The target is a bacterial PIN domain-containing protein: MIYLDTHIVVWLYAGLTAKLSDCAKHLINENELYISPIVRLELQYLYEIGRITEKSDDIVLELVSCLDLKVCKKDFNLIINQSVIINETRDPFERLIVSNASVDNHILLTKDYHILNHYENAVWD

The starting binder is a 124-residue nanobody: QVQLQESGGGLVQPGSSLRLSCAASGFTSNDYTMHWVRQAPGKGPEWVSSILWGGKKVNYATSVKGRFSISRDNPSKTLYLQMNSLRPEDSAVYYCARSDGGRATQSIENLDYRGQGTQVTVSS

Modelled complex:
């Protein structure tokens, strides 16, 4: 199983597959796909501030249908406990997304250079 | 120039099998989610099946699930639809399609299909 950050979800939904690396395309093809529930919240936030044109639930429902995308059911308190000790970023969405993957050392697919430098199982290349 | 060439249709009896092929050229088909769409006389187009660029994620319309199998051969840029247990309601012109921008979608409005199609007729 692999976790997707919010940008990957947006690119998959929008058909911007040229933004995906060859490694990212391979991992998406070979693995079960998961997102943190925080990705759902960040998508809605991006819609509300006008950065994307579709609501979170419409995006997620489409990807559930097309890619069998799953929303993580890990214990939220464990994710929060992990997030309070990660201080590489001040962005609450990024902290929680990284923490959600890192609680069980799961792969996080992300292009974010800061995450790639600090989370051992963050992957892009 | 983007080209999609369907083949393998025919006239068959209910319960028969057919294997459709689609040859893709003029684009990097290996980067696209590919689809089968069908259109019966007097009806709008209907999405049938999809397969992701690497070939390991597939989806089917509920009307064909368990009877049809989509596959692709990326080296030859060829898409396939194995149709088993054919029914009269499967009679249609079948088209292969690519997603707009490579998007993984089953929505007909997001599909680029431009081939001639191949006729499948299942007569009792």

The site is largely helical, taking in target residues from L12 to L33 and from E62 to L67. Both chains are numbered sequentially, without an antibody scheme. In the binder's CDR2, L52 and W53 lie against a patch that includes target L12, L20, I28 and L67, while the backbone of G54, G55 and K56 hydrogen-bonds to target N29. D31 in CDR1 pairs with target K25, and CDR3 reaches from target Y13 to the helix carrying E62, S65, C66 and L67.

Every structure and binding effect described here is computed rather than measured. Each mutant is made from, and compared with, the best design so far, called the baseline, and its changes carry forward only if it improves on that design.

The K56N/Q106Y mutant's predicted affinity sinks below the baseline's. In the baseline, binder K56 forms a salt bridge with target E30, and binder Q106 hydrogen-bonds to target S65. Asparagine cannot supply the charge, and tyrosine places its polar group differently from glutamine. Either could matter, but the mutant has no reliable bound structure to inspect.

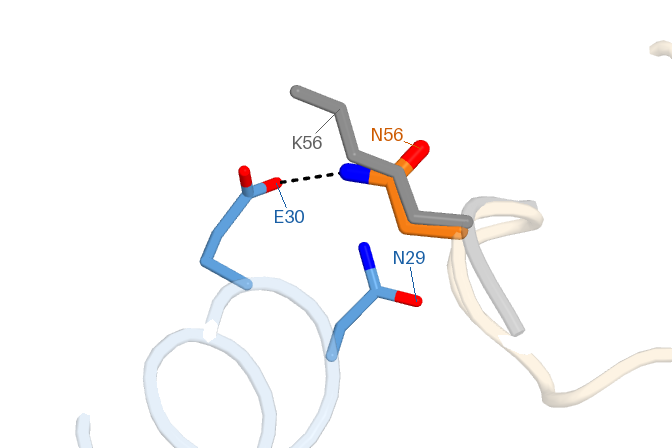
K56N beside target N29 and E30, with the old side chain gray, the new one orange and target residues blue. In every panel, a dashed line is a polar contact in that particular model; the text counts only contacts that most of the models share.

Versus the baseline, G54N/T105N is predicted to bind far worse. Binder G54 offers its backbone to target N29, and binder T105 hydrogen-bonds to target E62. The mutant's placement is uncertain, though a side chain at 54 may crowd the turn, and asparagine at 105 may meet the carboxylate less well than threonine does.

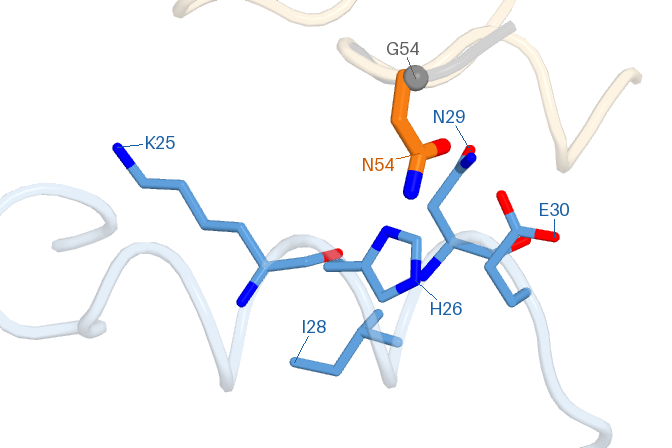
G54N, with the mutant laid onto the baseline pose, near target K25, I28, N29 and E30.

For complex formation, the computed consequence of G102N/T105W is a large loss. Binder G102 only grazes target G15 and T17, so its role may be to let the loop bend. Tryptophan at 105 replaces the small hydroxyl partner of target E62 with a bulky ring. No dependable structure emerges to show which change is harder to accommodate.

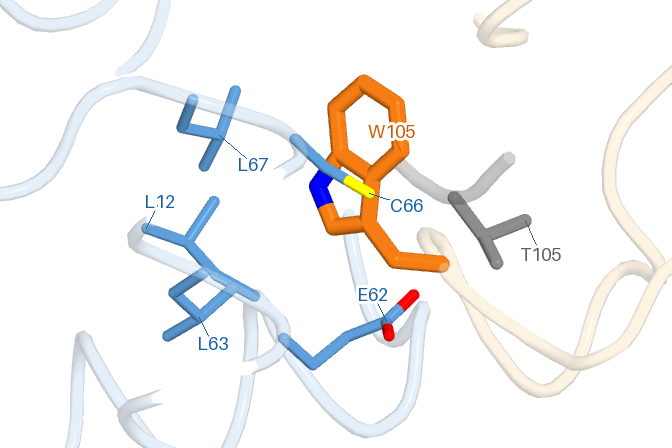
T105W among target L12, E62, L63, C66 and L67.

Per the model, binding after K57R/R103F/T105S moves far downward from the baseline. Binder K57 and R103 normally hydrogen-bond to the backbone of target N31 and Y13, respectively. Phenylalanine's side chain cannot donate such a bond, whereas K57R keeps its charge and T105S its hydroxyl. R103F is thus the sharpest chemical change, but it is not tested alone and the new contacts are unresolved.

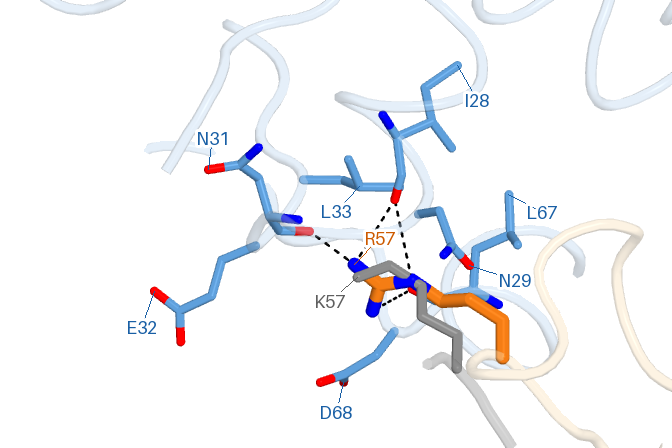
K57R near target N31, E32, L33, L67 and D68.

The G54P/G102H mutant's expected affinity falls far below the baseline's. Proline removes the amide hydrogen and restricts the backbone at binder position 54, where glycine bonds to target N29. Histidine adds a ring where CDR3 passes close to target T17. Distortion of either loop is plausible, although the complex cannot be modelled with confidence.

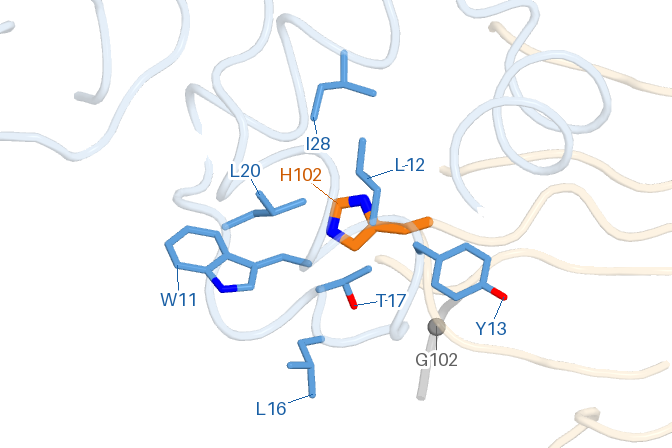
G102H, with the mutant laid onto the baseline pose, near target L12, Y13, L16 and T17.

Versus the baseline, D100S/A104P/S107N is predicted to bind better, and it becomes the new baseline. Binder P104 rests on target L67 as alanine did, and its ring may stiffen CDR3 while suiting that nonpolar surface. Neither S100 nor N107 holds a steady contact with the target, and binder R103 stops packing against target A14 and G15. The contacts alone do not explain the gain.

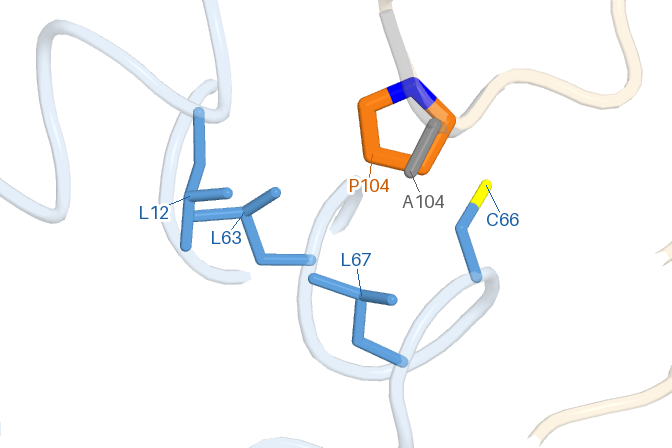
A104P beside target L12, L63, C66 and L67.

For complex formation, G55L/Q106H makes essentially no computed difference, so the baseline stays. Binder H106 packs against target C66, which glutamine only brushes in this baseline, and binder R103 regains target A14 and G15. Meanwhile, binder positions 54 and 55 lose their backbone hydrogen bonds to target N29. Better packing in CDR3 may offset a looser CDR2 turn.

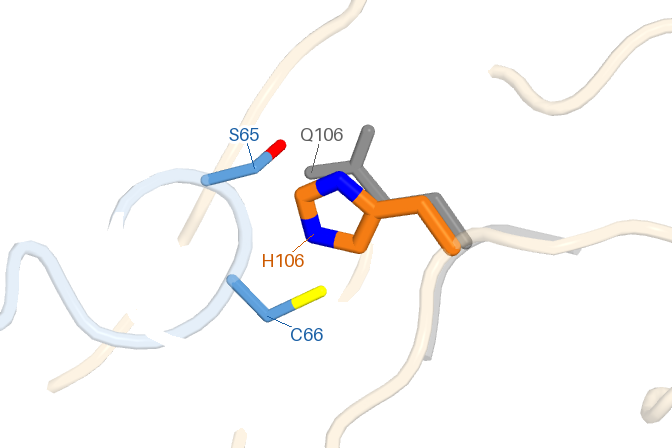
Q106H next to target S65 and C66.

Per the model, binding after D31H/L52Y/N59S drops steeply from the baseline. Binder D31 has a salt bridge to target K25, L52 fits against target N29 and L67, and N59 bonds to the backbone of target C66. Histidine gives up the negative charge, tyrosine may be too large, and serine may be too short. Without a trustworthy mutant structure, these remain inferences.

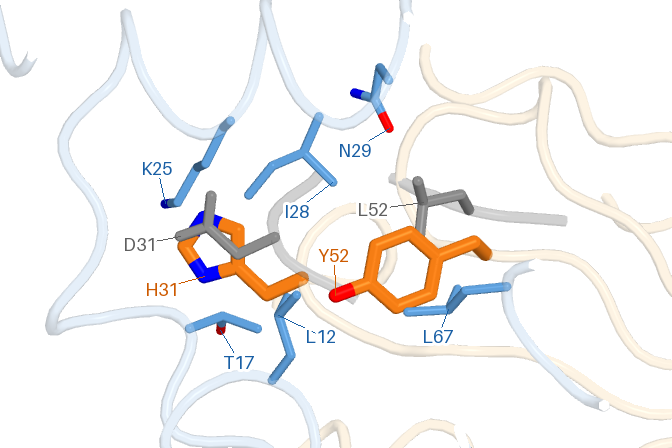
L52Y and D31H with target T17, K25, I28, N29 and L67.

The L52I/G102P mutant's predicted affinity rises above the baseline's, and both changes carry forward. Binder I52 keeps leucine's contacts with target N29 and L67. P102 now sits against target L12, C66 and L67, while binder K57 gains target L67 and S100 bonds to the backbone of target G15. This added contact may outweigh the loss of D31's backbone bond to target T17 and W53's packing against target L20, though neither change is isolated.

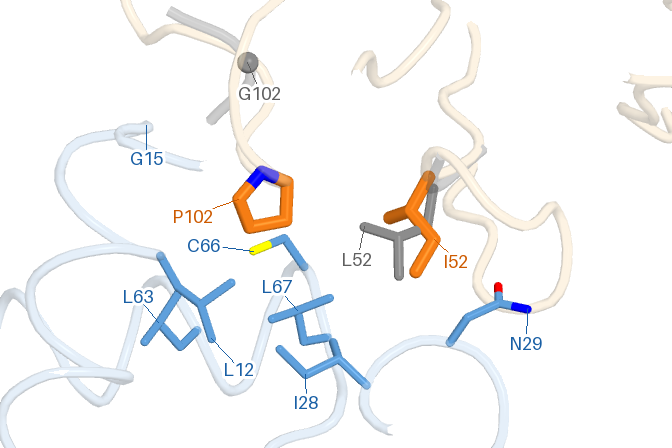
L52I and G102P with target L12, N29, C66 and L67.

Versus the baseline, W53Y/N59Y is expected to bind far worse. Binder W53 spreads over target T17, K25 and I28 and hydrogen-bonds to the K25 backbone, a combination that tyrosine's smaller ring probably cannot reproduce. At 59, tyrosine is much longer than the asparagine that bonds to the backbone of target C66. How the mutant would dock is unclear.

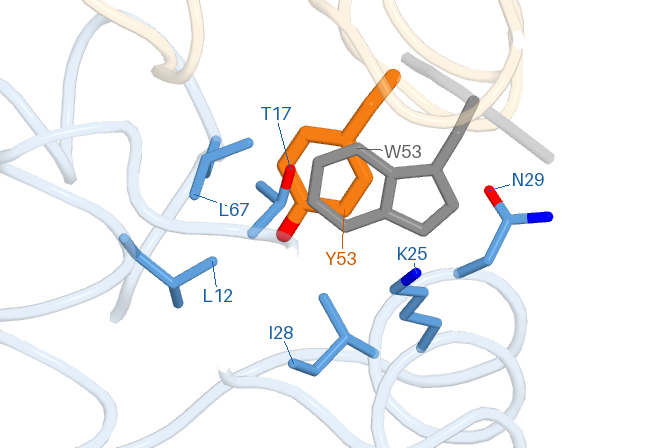
W53Y among target L12, T17, K25, I28 and N29.

For complex formation, N30M/P102F brings a large predicted loss. Binder position 30 has no lasting target contact before or after. F102 retains target C66 and L67 but loses L12, binder I52 loses target L67, and binder N59 shifts its hydrogen bond from the backbone of target C66 to that of S65. The larger ring may be displacing its neighbours.

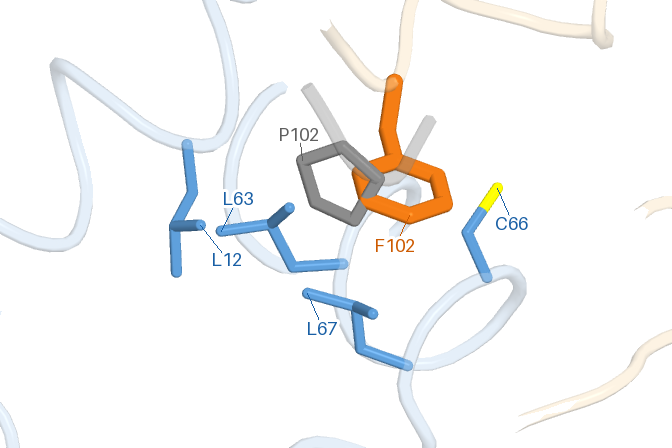
P102F, with the old binder laid onto the new pose, near target L12, L63, C66 and L67.

Per the model, binding after K57N/G101K/P102G moves sharply downward from the baseline. Binder K57 reaches the backbone of target I28 and N31 and lies along target L33 and L67, whereas N57 makes only a backbone bond to target N29. G102 gives up proline's nonpolar contacts. New packing, including binder K101 on target G15 and binder W53 on target L12 and L20, apparently does not compensate.

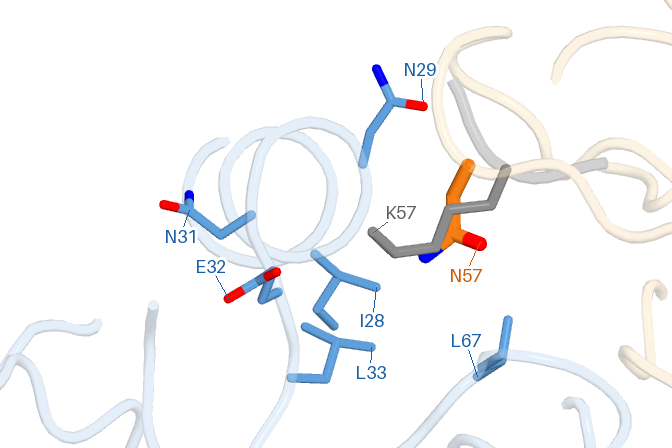
K57N near target I28, N29, N31, L33 and L67.

The K56I/S100R/P102D mutant's computed affinity sinks far below the baseline's. Isoleucine removes a positive charge beside target E30, arginine replaces the small serine that bonds to target G15, and aspartate puts a charge where proline meets target L12, C66 and L67. Each could be unfavorable, and no convincing bound arrangement is available to separate them.

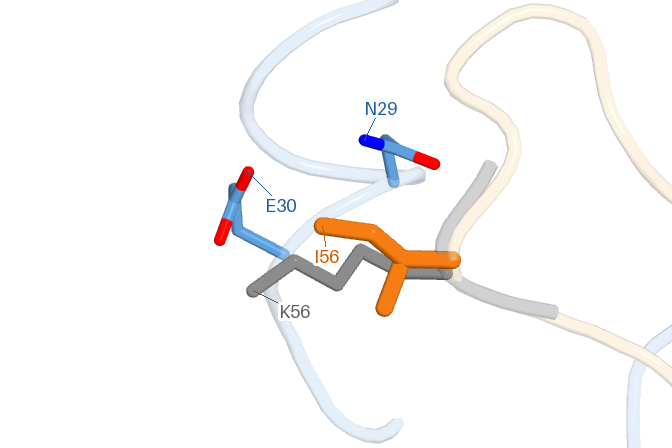
K56I beside target N29 and E30.

Versus the baseline, K56S/S100L is predicted to bind far worse. Binder S56 makes additional hydrogen bonds to target N29 but no longer reaches target E30, and binder L100 loses serine's bond to the backbone of target G15. Extra hydrogen bonds need not help, since polar groups give up water to form them, and here they seem not to repay what is lost.

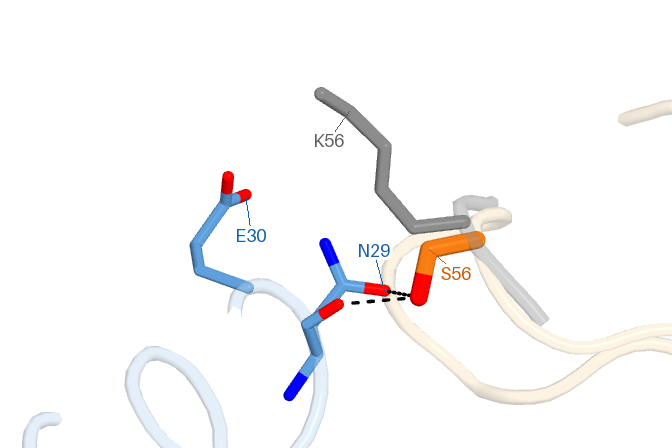
K56S beside target N29 and E30.

The modelled consequence of I52L/K57R/S100K for complex formation is a large loss. Leucine at 52 served in earlier baselines, which casts more suspicion on the other changes. Arginine may fit poorly where binder K57 meets the backbone of target I28 and N31, and lysine may be too long to replace S100 at target G15. The mutant's own contacts cannot be assigned reliably.

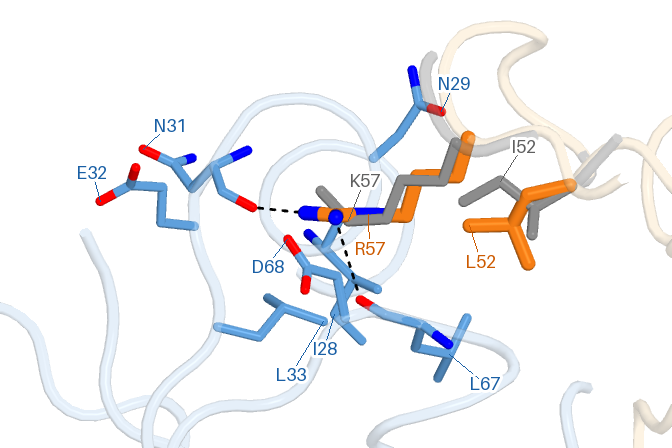
K57R and I52L with target I28, N29, N31, L33 and L67.

Per the model, binding after S29F/P102G moves upward from the baseline, and this mutant takes its place. Binder F29, like serine, has no steady target contact, so any effect is presumably indirect. G102 surrenders proline's packing, but binder G101 now bonds backbone to backbone with target T17, W53 regains target L12, and R103 regains target G15. S100's bond to target G15 and R103's salt bridge with target E62 are lost. Glycine may let CDR3 settle differently, although P102G also appears in the poorly ranked K57N/G101K/P102G and cannot take the credit alone.

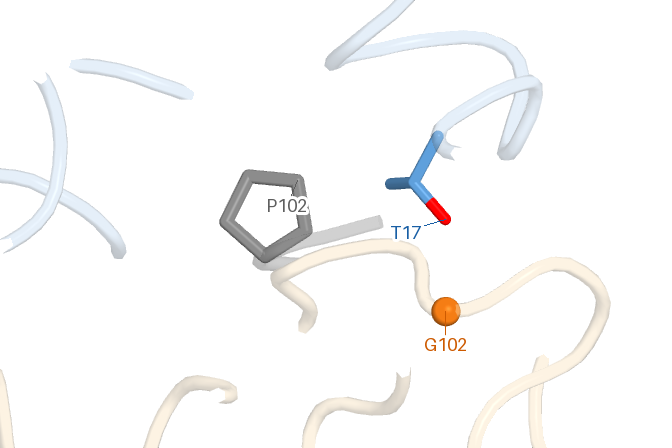
P102G, with the old binder laid onto the new pose, near target T17.

The G55R/T105R mutant's predicted affinity falls far below the baseline's. Binder R105 lies against target E62 and C66 but, despite its complementary charge, does not keep threonine's hydrogen bond to E62. In CDR2, positions 55 and 56 lose their backbone bonds to target N29, and W53 loses its bond to target K25. A new backbone bond between binder G102 and target G15 appears insufficient to make up for these.

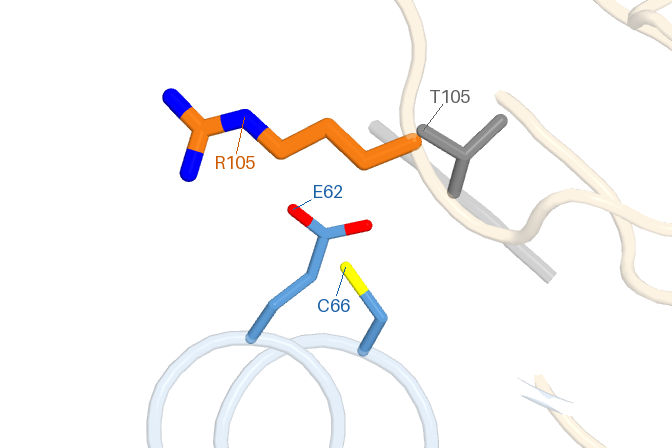
T105R next to target E62 and C66.

Versus the baseline, G55N/R103Y/P104W is expected to bind far worse. Binder N55 keeps its backbone bond to target N29, although G54 loses its own. Y103 only skims target Y13, where arginine both packs and hydrogen-bonds, and W104 leaves proline's place on target L12 and L67. Binder G101 also loses its bond to the backbone of target T17, suggesting that the aromatic rings push CDR3 out of position.

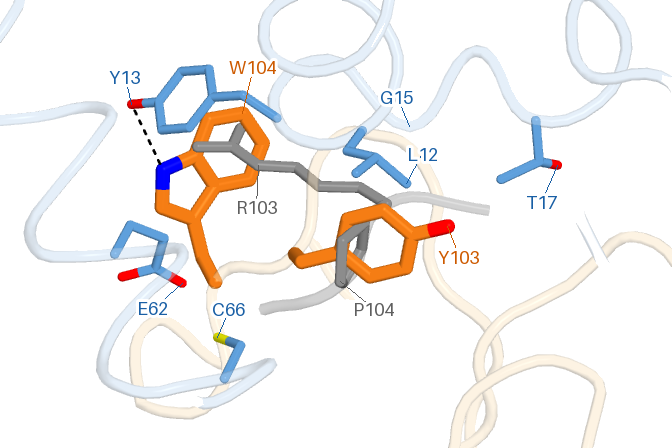
R103Y and P104W, with the old binder laid onto the new pose, near target L12, Y13, G15 and E62.

The best design overall is the S29F/P102G mutant, which is predicted to bind far better than the start and has a confidently modelled interface. It differs from the start by S29F/L52I/D100S/A104P/S107N, with position 102 back at glycine.

Its sequence is: QVQLQESGGGLVQPGSSLRLSCAASGFTFNDYTMHWVRQAPGKGPEWVSSIIWGGKKVNYATSVKGRFSISRDNPSKTLYLQMNSLRPEDSAVYYCARSSGGRPTQNIENLDYRGQGTQVTVSS

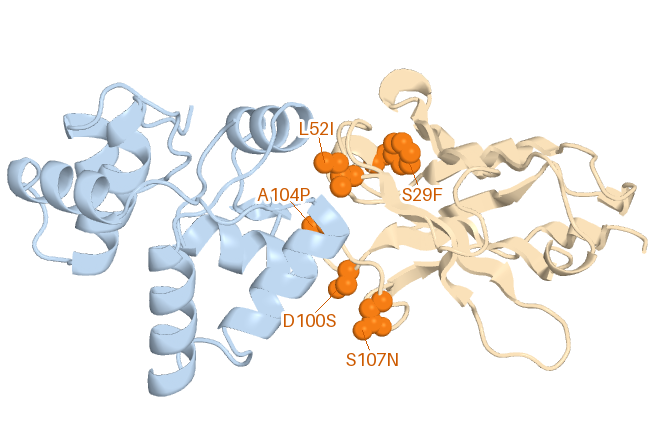
The whole final complex, with the target pale blue, the binder pale orange and side chains that differ from the start as orange spheres.

The predictions favor a binder whose CDR2 combines nonpolar packing with backbone hydrogen bonds. W53 covers target L12, T17, L20, K25 and I28, an aliphatic I52 sits against target N29, and the backbone from G54 to K56 bonds to that same asparagine. Around this core, binder D31 and K56 supply opposite charges to target K25 and E30, lysine at 57 reaches target N31, L33 and L67, and asparagine at 59 meets the backbone of target C66. In CDR3, the favored arrangement has a small residue at 100, the G101 backbone against target T17, arginine at 103 on target Y13, proline at 104 on target L12 and L67, and polar T105 and Q106 bonded to target E62 and S65.

The predictions disfavor replacing binder W53, G54, K56, K57 or T105, placing large side chains at 100, and introducing aromatic rings at 52, 59 or 102 to 104. Glycine and proline both appear at 102 in improved designs, and leucine at 55 is tolerated alongside histidine at 106. Because every mutant combines changes, these preferences are inferred from groups, but together they favor compact loop residues that let the binder's backbone lie close to the target.